How can a small helical protein grip a surface where oily side chains lie among positively charged arginines and lysines? This site on methylated-DNA--protein-cysteine methyltransferase presents both nonpolar groups, which favor burial, and charges, which need water or a polar partner.

Target sequence: MKSIFFYETSIGKIGIAEEGNAITNLYFHGEDVPEDAVVNETELLKEAGRQLQEYLAGERKEFDLPLSPVGTEFMQRVWDALCEIPYGETRCYQEIAQRIGNPKASRAVGLANNRNPIPIYIPCHRIIGKNGKLTGFRSGLGLKERLLELEEQHKDL

Starting minibinder: PSPKAIARAQAILAEMREALPPEDYREFIRILKNGNLEEDIQAIYDADDDDEPQDPRAFRRVLEEQ

Structure prediction before any mutation:
């Protein structure tokens, strides 16, 4: 049974879902949520919401939550590598491909990054283009830019 | 869509097929066929930092042949 709850944040109303005591999804404002999810603020979701608010306030740099994103083995390797990118830093797609031992797979990394089911907690916003070019983000480039600016402003505090 | 755009899309898919184990490649093709193709195509093109124009219609055509 998948449980979902919604939190009012500085970046809009955010849905967070869990199943089996691990976070499975984050939904940005206006995104469709699964019809079979039950609205139920579990203790895990309450903690996830608290950590999200702390992050958005610049008070938290790392998340301490069990995550269970659904995807292929390749996607899982990409998402794990994303989680290794330190707060306030960025990587390009080629760097992630190299990190996961598949240097020819930059484009597949791009697709896996776009299909990240738990953005922010898995920091897909920390990947950028090779020339520093801001690239696609599920909730739009404006939000990606805000998250990167937030991290840049707080990384030394 | 132009023959150049078709050839570009074919090359991209061939590159991904060579880079991935067959099971992962097949799942990516399934994902592309069943999702928001424009966003997925944009992510693929963005990942290689290529300034060439993107043609989602060419990509759709080539994908249907998979």

Every structure and binding outcome here is computed, and none comes from measurement. Each mutant is compared with the parent sequence, the best design up to that point. Positions up to 66 belong to the binder, and all higher numbers to the target.

Problem: What does I44Y do in the binder's third helix?

Solution: It is predicted to diminish binding sharply. Ile44 lies against target Arg107 and Leu111, whereas tyrosine keeps only Arg107, and binder Met16 loses touch with Ala108. The large, polar-tipped ring probably fits this spot badly.

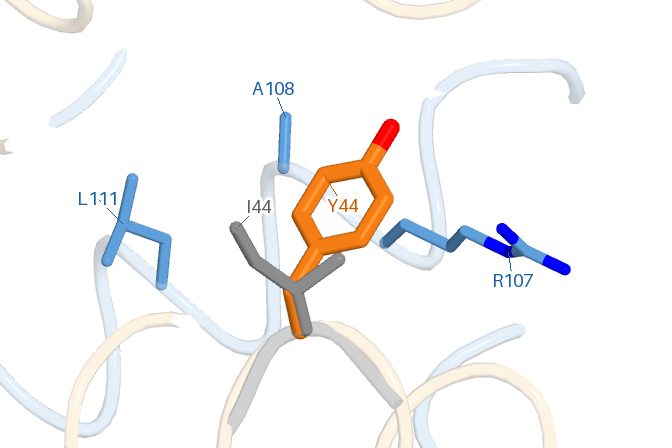
I44Y near target Arg107, Ala108 and Leu111, with the old side chain gray, the new one orange and target residues blue. Each close-up shows one of several predicted models, with close polar atoms joined by dashes; a bond that most other predictions lack is treated as absent in the text.

Problem: How do A19V in the first helix and A43I in the third fare together?

Solution: Predicted affinity increases, and both mutations enter the parent sequence. Val19 keeps alanine's contacts with target Asn102, Lys104 and Ala105. Ala43 meets only Asn114, while isoleucine also reaches Gly110, Leu111 and Gly136. That wider nonpolar coverage may explain the gain, but polar contacts shift elsewhere and neither mutation is tested alone.

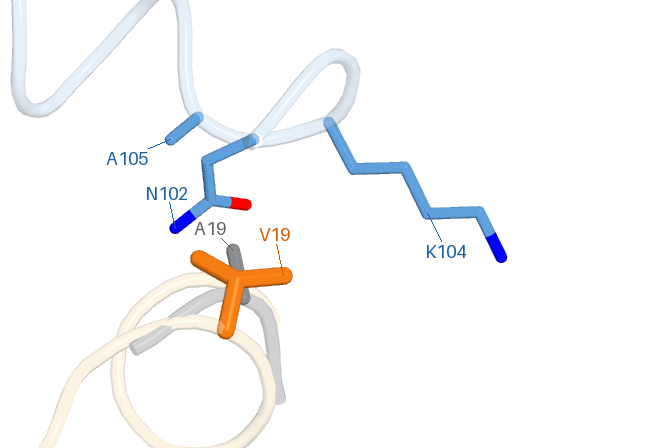
A19V beside target Asn102, Lys104 and Ala105.

Problem: What follows from D24K and F28R in the second helix?

Solution: This mutant is a far poorer predicted binder, and its placement on the target is too uncertain to read. In the parent sequence, Asp24 hydrogen-bonds to target Thr72 and the Phe74 backbone, while Phe28 nestles among Phe74, Met75, Ala108, Leu111 and Ala112. Positive side chains plausibly suit neither role.

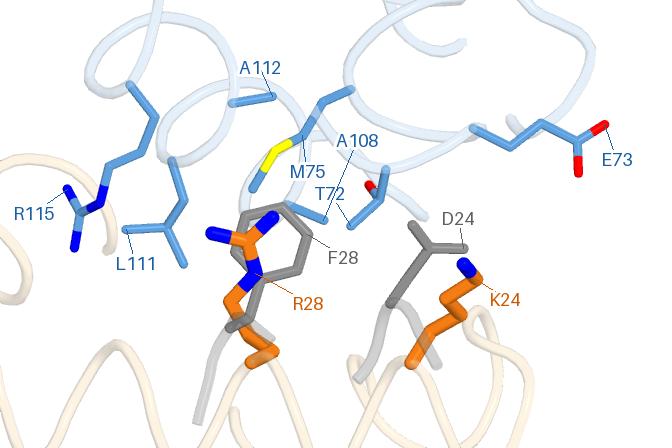
D24K and F28R with target residues including Thr72, Met75, Ala108 and Leu111.

Problem: What about L20Y, in the loop after the first helix, with D46N in the third helix?

Solution: The pair is predicted to be strongly deleterious. Tyr20 touches target Phe74 and Ala108 as leucine does, but binder Asp24 loses its hydrogen bonds nearby. Neutral Asn46 stays against Thr135 and gives up the salt bridge to Lys133. Either mutation could be responsible.

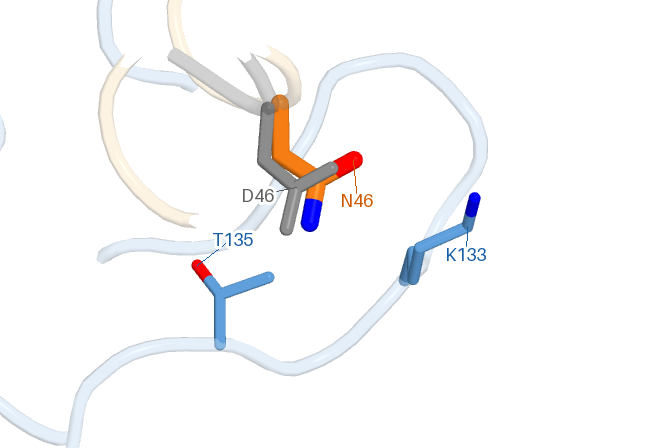
D46N beside target Lys133 and Thr135.

Problem: Does I44L, an exchange of isomers, matter?

Solution: It is predicted to boost binding and joins the parent sequence. Both residues contact target Arg107 and Leu111 and hydrogen-bond to Arg107 through their own backbone, so the contacts do not explain the gain. Leucine's greater preference for helices may contribute.

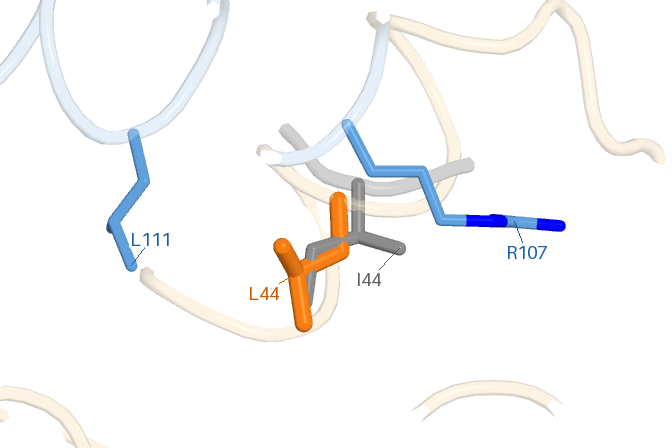
I44L beside target Arg107 and Leu111.

Problem: What is the effect of E39Y in the third helix?

Solution: It is predicted to be neutral and is not kept. Glu39 has no lasting partner on the target, while tyrosine rests on Asn114 and hydrogen-bonds to it and to the Phe137 backbone. These bonds may merely repay the cost of displacing water.

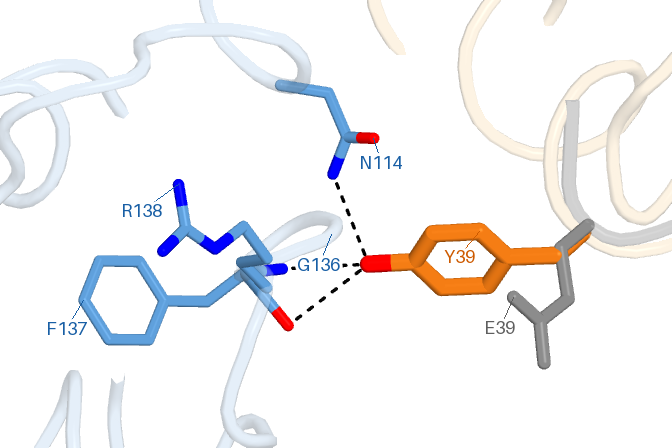
E39Y near target Asn114, Gly136, Phe137 and Arg138.

Problem: How does F28R behave alone?

Solution: Predicted affinity decreases steeply. Of the nonpolar target cluster around binder Phe28, arginine retains only Leu111, and binder Leu44 and Asp50 lose their polar links to Arg107. A flexible, charged chain seems unable to replace a ring in this oily patch.

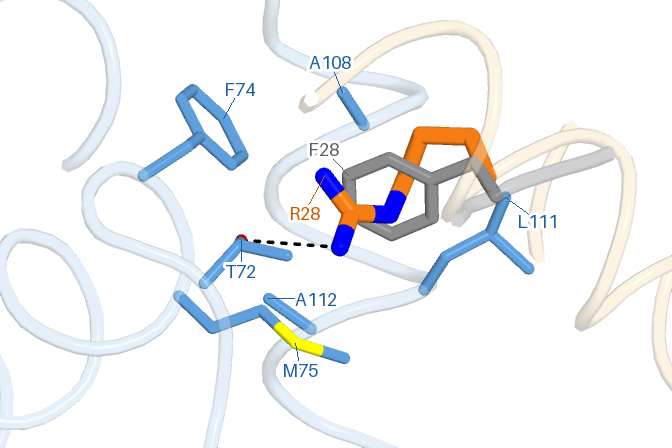
F28R with target residues including Phe74, Met75, Ala108 and Leu111.

Problem: What happens when G35Y, in the loop before the third helix, accompanies L44F?

Solution: The mutant scores far below the parent sequence. Position 35 only grazes target Arg115 either way. Phe44 still meets Arg107 and Leu111 but lacks leucine's backbone hydrogen bond. The ring may be too bulky, the loop may need glycine, or both.

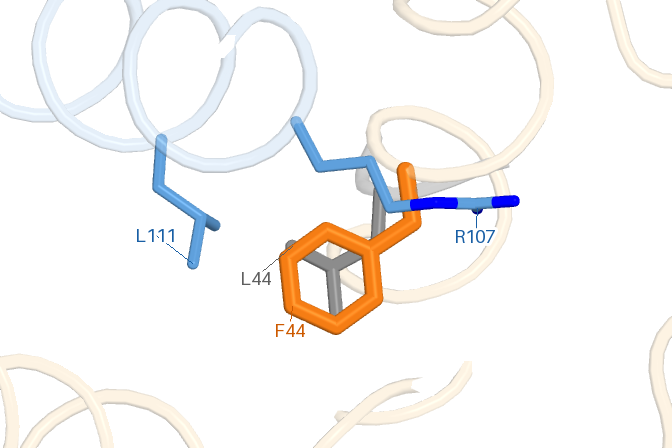
L44F beside target Arg107 and Leu111.

Problem: Where do Q10R in the first helix and Y45F in the third lead?

Solution: Predicted affinity is essentially unchanged, so the parent sequence stands. Neither residue at position 10 engages the target steadily, and either ring at 45 just brushes Arg107. Both positions appear peripheral.

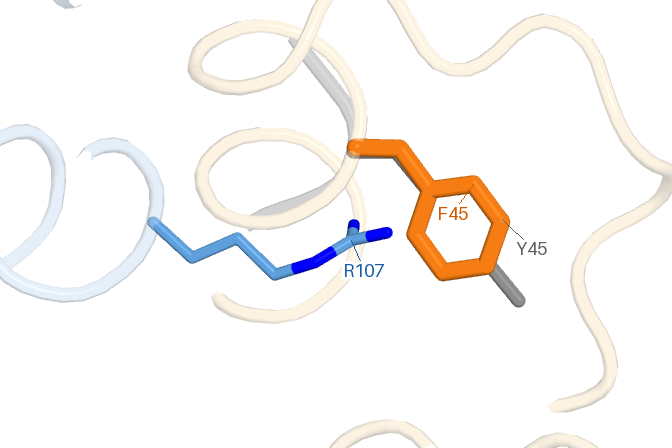
Y45F near target Arg107.

Problem: What does the added methyl group of G35A do?

Solution: It is predicted to diminish binding greatly. The contacts offer no explanation, since the glancing touch on target Arg115 persists and binder Asp40 even gains a hydrogen bond to Asn114. Glycine adopts backbone angles that strain other residues, and this loop may depend on them.

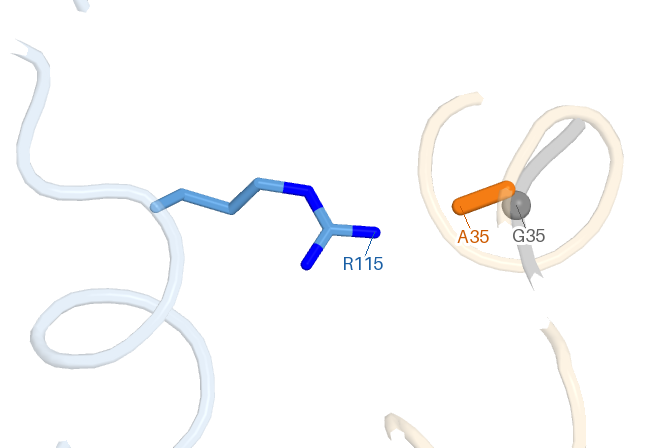
G35A near target Arg115.

Problem: How does F28Y combine with E39Y?

Solution: The mutant scores about level with the parent sequence, and neither mutation is retained. Tyr28 keeps most of phenylalanine's neighbors, losing target Ala112 but hydrogen-bonding to the Ala108 backbone. Tyr39 again bonds to Asn114 without evident benefit.

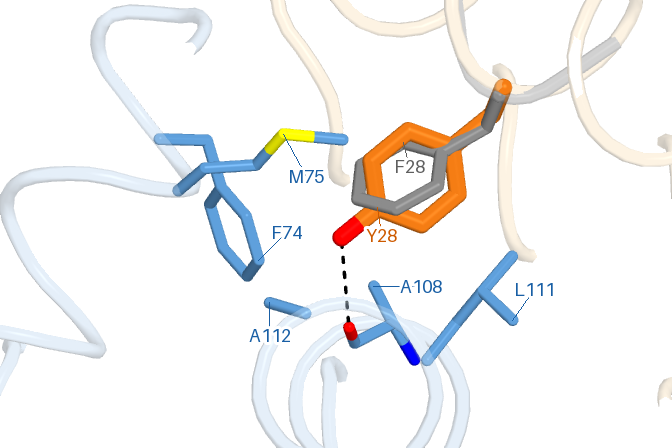
F28Y among target Phe74, Met75, Ala108, Leu111 and Ala112.

Problem: What comes of the loop mutations L20Y and D49W?

Solution: The result is a much poorer predicted binder. Trp49 leans on target Lys130, which aspartate hardly reaches. Tyr20 keeps Phe74 and Ala108, but binder Phe28 loses Ala108. Both mutants carrying Tyr20 disturb a neighbor's contacts, which suggests crowding, although L20Y is not isolated.

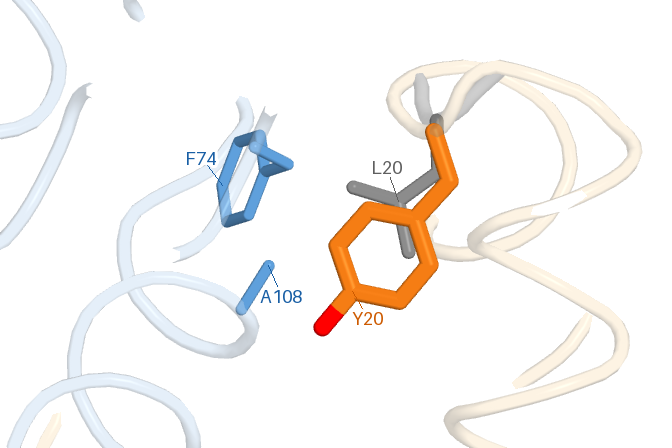
L20Y beside target Phe74 and Ala108.

Problem: How does the design respond to L44A?

Solution: Predicted affinity decreases. Alanine still touches target Arg107 but loses Leu111 and the backbone hydrogen bond to Arg107. It is probably too short to span both residues.

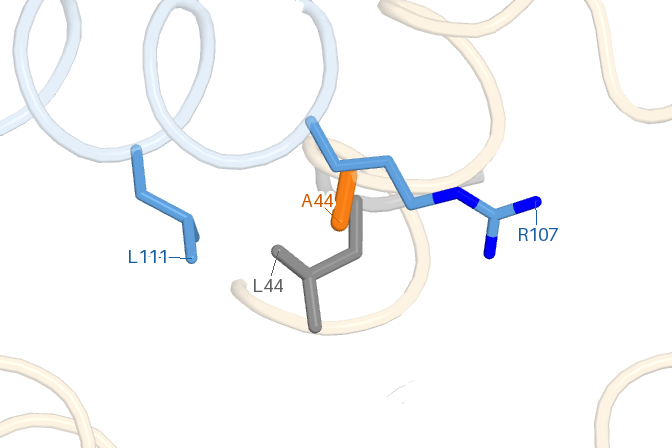
L44A beside target Arg107 and Leu111.

Problem: What do I43Y and A47Q do to the third helix?

Solution: Together they are predicted to be highly deleterious. Tyr43 gains hydrogen bonds to target Asn114 and the Phe137 backbone but leaves Leu111. Gln47 keeps Tyr93 and reaches Arg107, which loses its salt bridge with binder Asp50. The new contacts may displace more valuable ones.

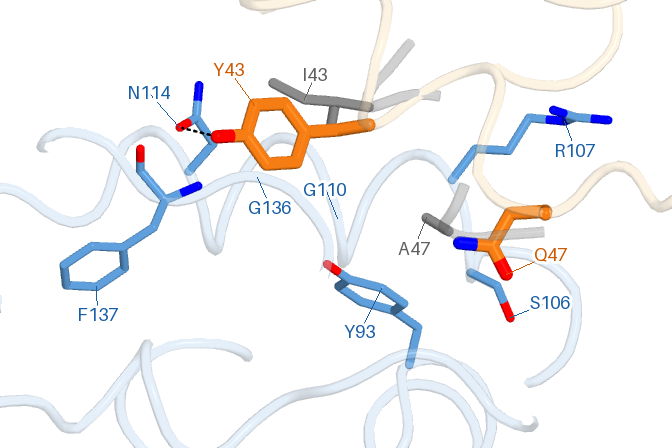
I43Y and A47Q with target residues including Tyr93, Arg107, Asn114 and Phe137.

Problem: What does L32F change in the second helix?

Solution: The mutant scores far below the parent sequence. Both side chains meet target Leu111, leaving the drop unexplained by contacts. A rigid ring might fit less well between the binder's helices and the target.

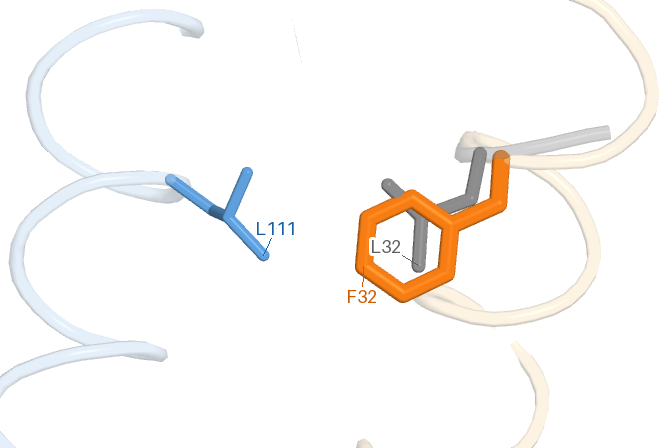
L32F beside target Leu111.

Problem: How does F28Y fare by itself?

Solution: It is predicted to be neutral, and Phe28 stays. Tyrosine again covers target Phe74, Met75, Ala108 and Leu111, trading Ala112 for a hydrogen bond to the Ala108 backbone. Set against arginine, this suggests that the ring matters and the hydroxyl is simply tolerated.

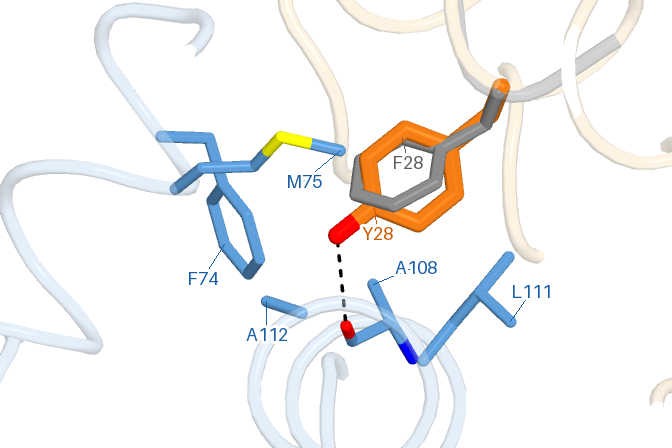
F28Y with target Phe74, Met75, Ala108, Leu111 and Ala112.

Problem: What results from pairing I12Y in the first helix with D24S?

Solution: The pair is predicted to diminish binding. Tyr12 lies along target Arg107 as isoleucine does. Ser24 still touches Phe74 but loses aspartate's hydrogen bonds, and binder Phe28 slips off Phe74 and Met75. Asp24 may hold the second helix in place, though Tyr12 could share the blame.

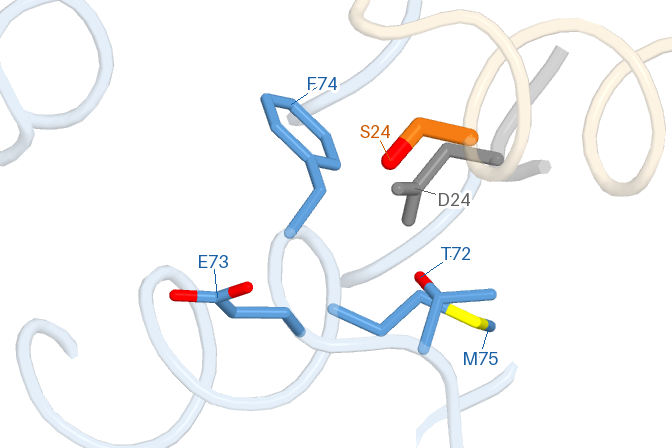
D24S near target Thr72, Glu73, Phe74 and Met75.

Problem: What is the outcome of G35L with A47V?

Solution: Predicted affinity decreases sharply. Leu35 makes fuller contact with target Arg115, and Val47 extends beyond Tyr93 to Ser106 and Arg107. Meanwhile, Arg107 loses its packing with binder Asp48 and its salt bridge with Asp50. Removing glycine could suffice, as G35A suggests, but crowding at 47 may add to the cost.

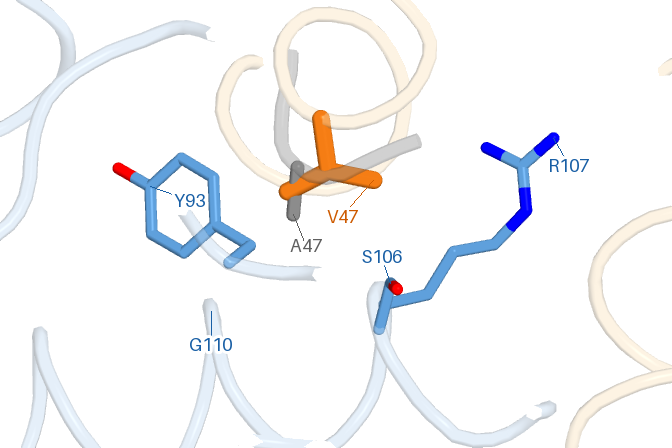
A47V near target Tyr93, Ser106, Arg107 and Gly110.

The best design overall carries A19V, A43I and I44L. It is a far better predicted binder than the starting sequence, and its interface is modelled with confidence.

Final sequence: PSPKAIARAQAILAEMREVLPPEDYREFIRILKNGNLEEDIQILYDADDDDEPQDPRAFRRVLEEQ

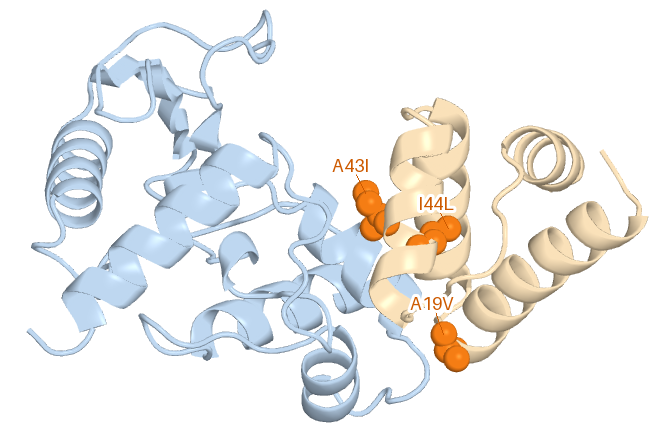
The final complex, with the target pale blue, the binder pale orange and the side chains of A19V, A43I and I44L as orange spheres.

The predictions favor a nonpolar center around target Leu111 and the adjoining Phe74, Met75 and Ala108. The binder supplies it with phenylalanine or tyrosine at 28 and aliphatic side chains at Leu20, Leu32, Ile43 and Leu44, with Val19 alongside. Around that center, acidic Glu15, Asp48 and Asp50 pair with target Arg107, Asp40 pairs with Arg115, and Asp24 hydrogen-bonds to Thr72 and the Phe74 backbone.

They also favor glycine at binder position 35 and, less certainly, alanine at 47. They disfavor arginine at 28, phenylalanine at 32, alanine or an aromatic ring at 44, and probably tyrosine at 20. Extra hydrogen bonds at the rim bring no predicted gain by themselves, so the fit of the central side chains appears to deserve attention first.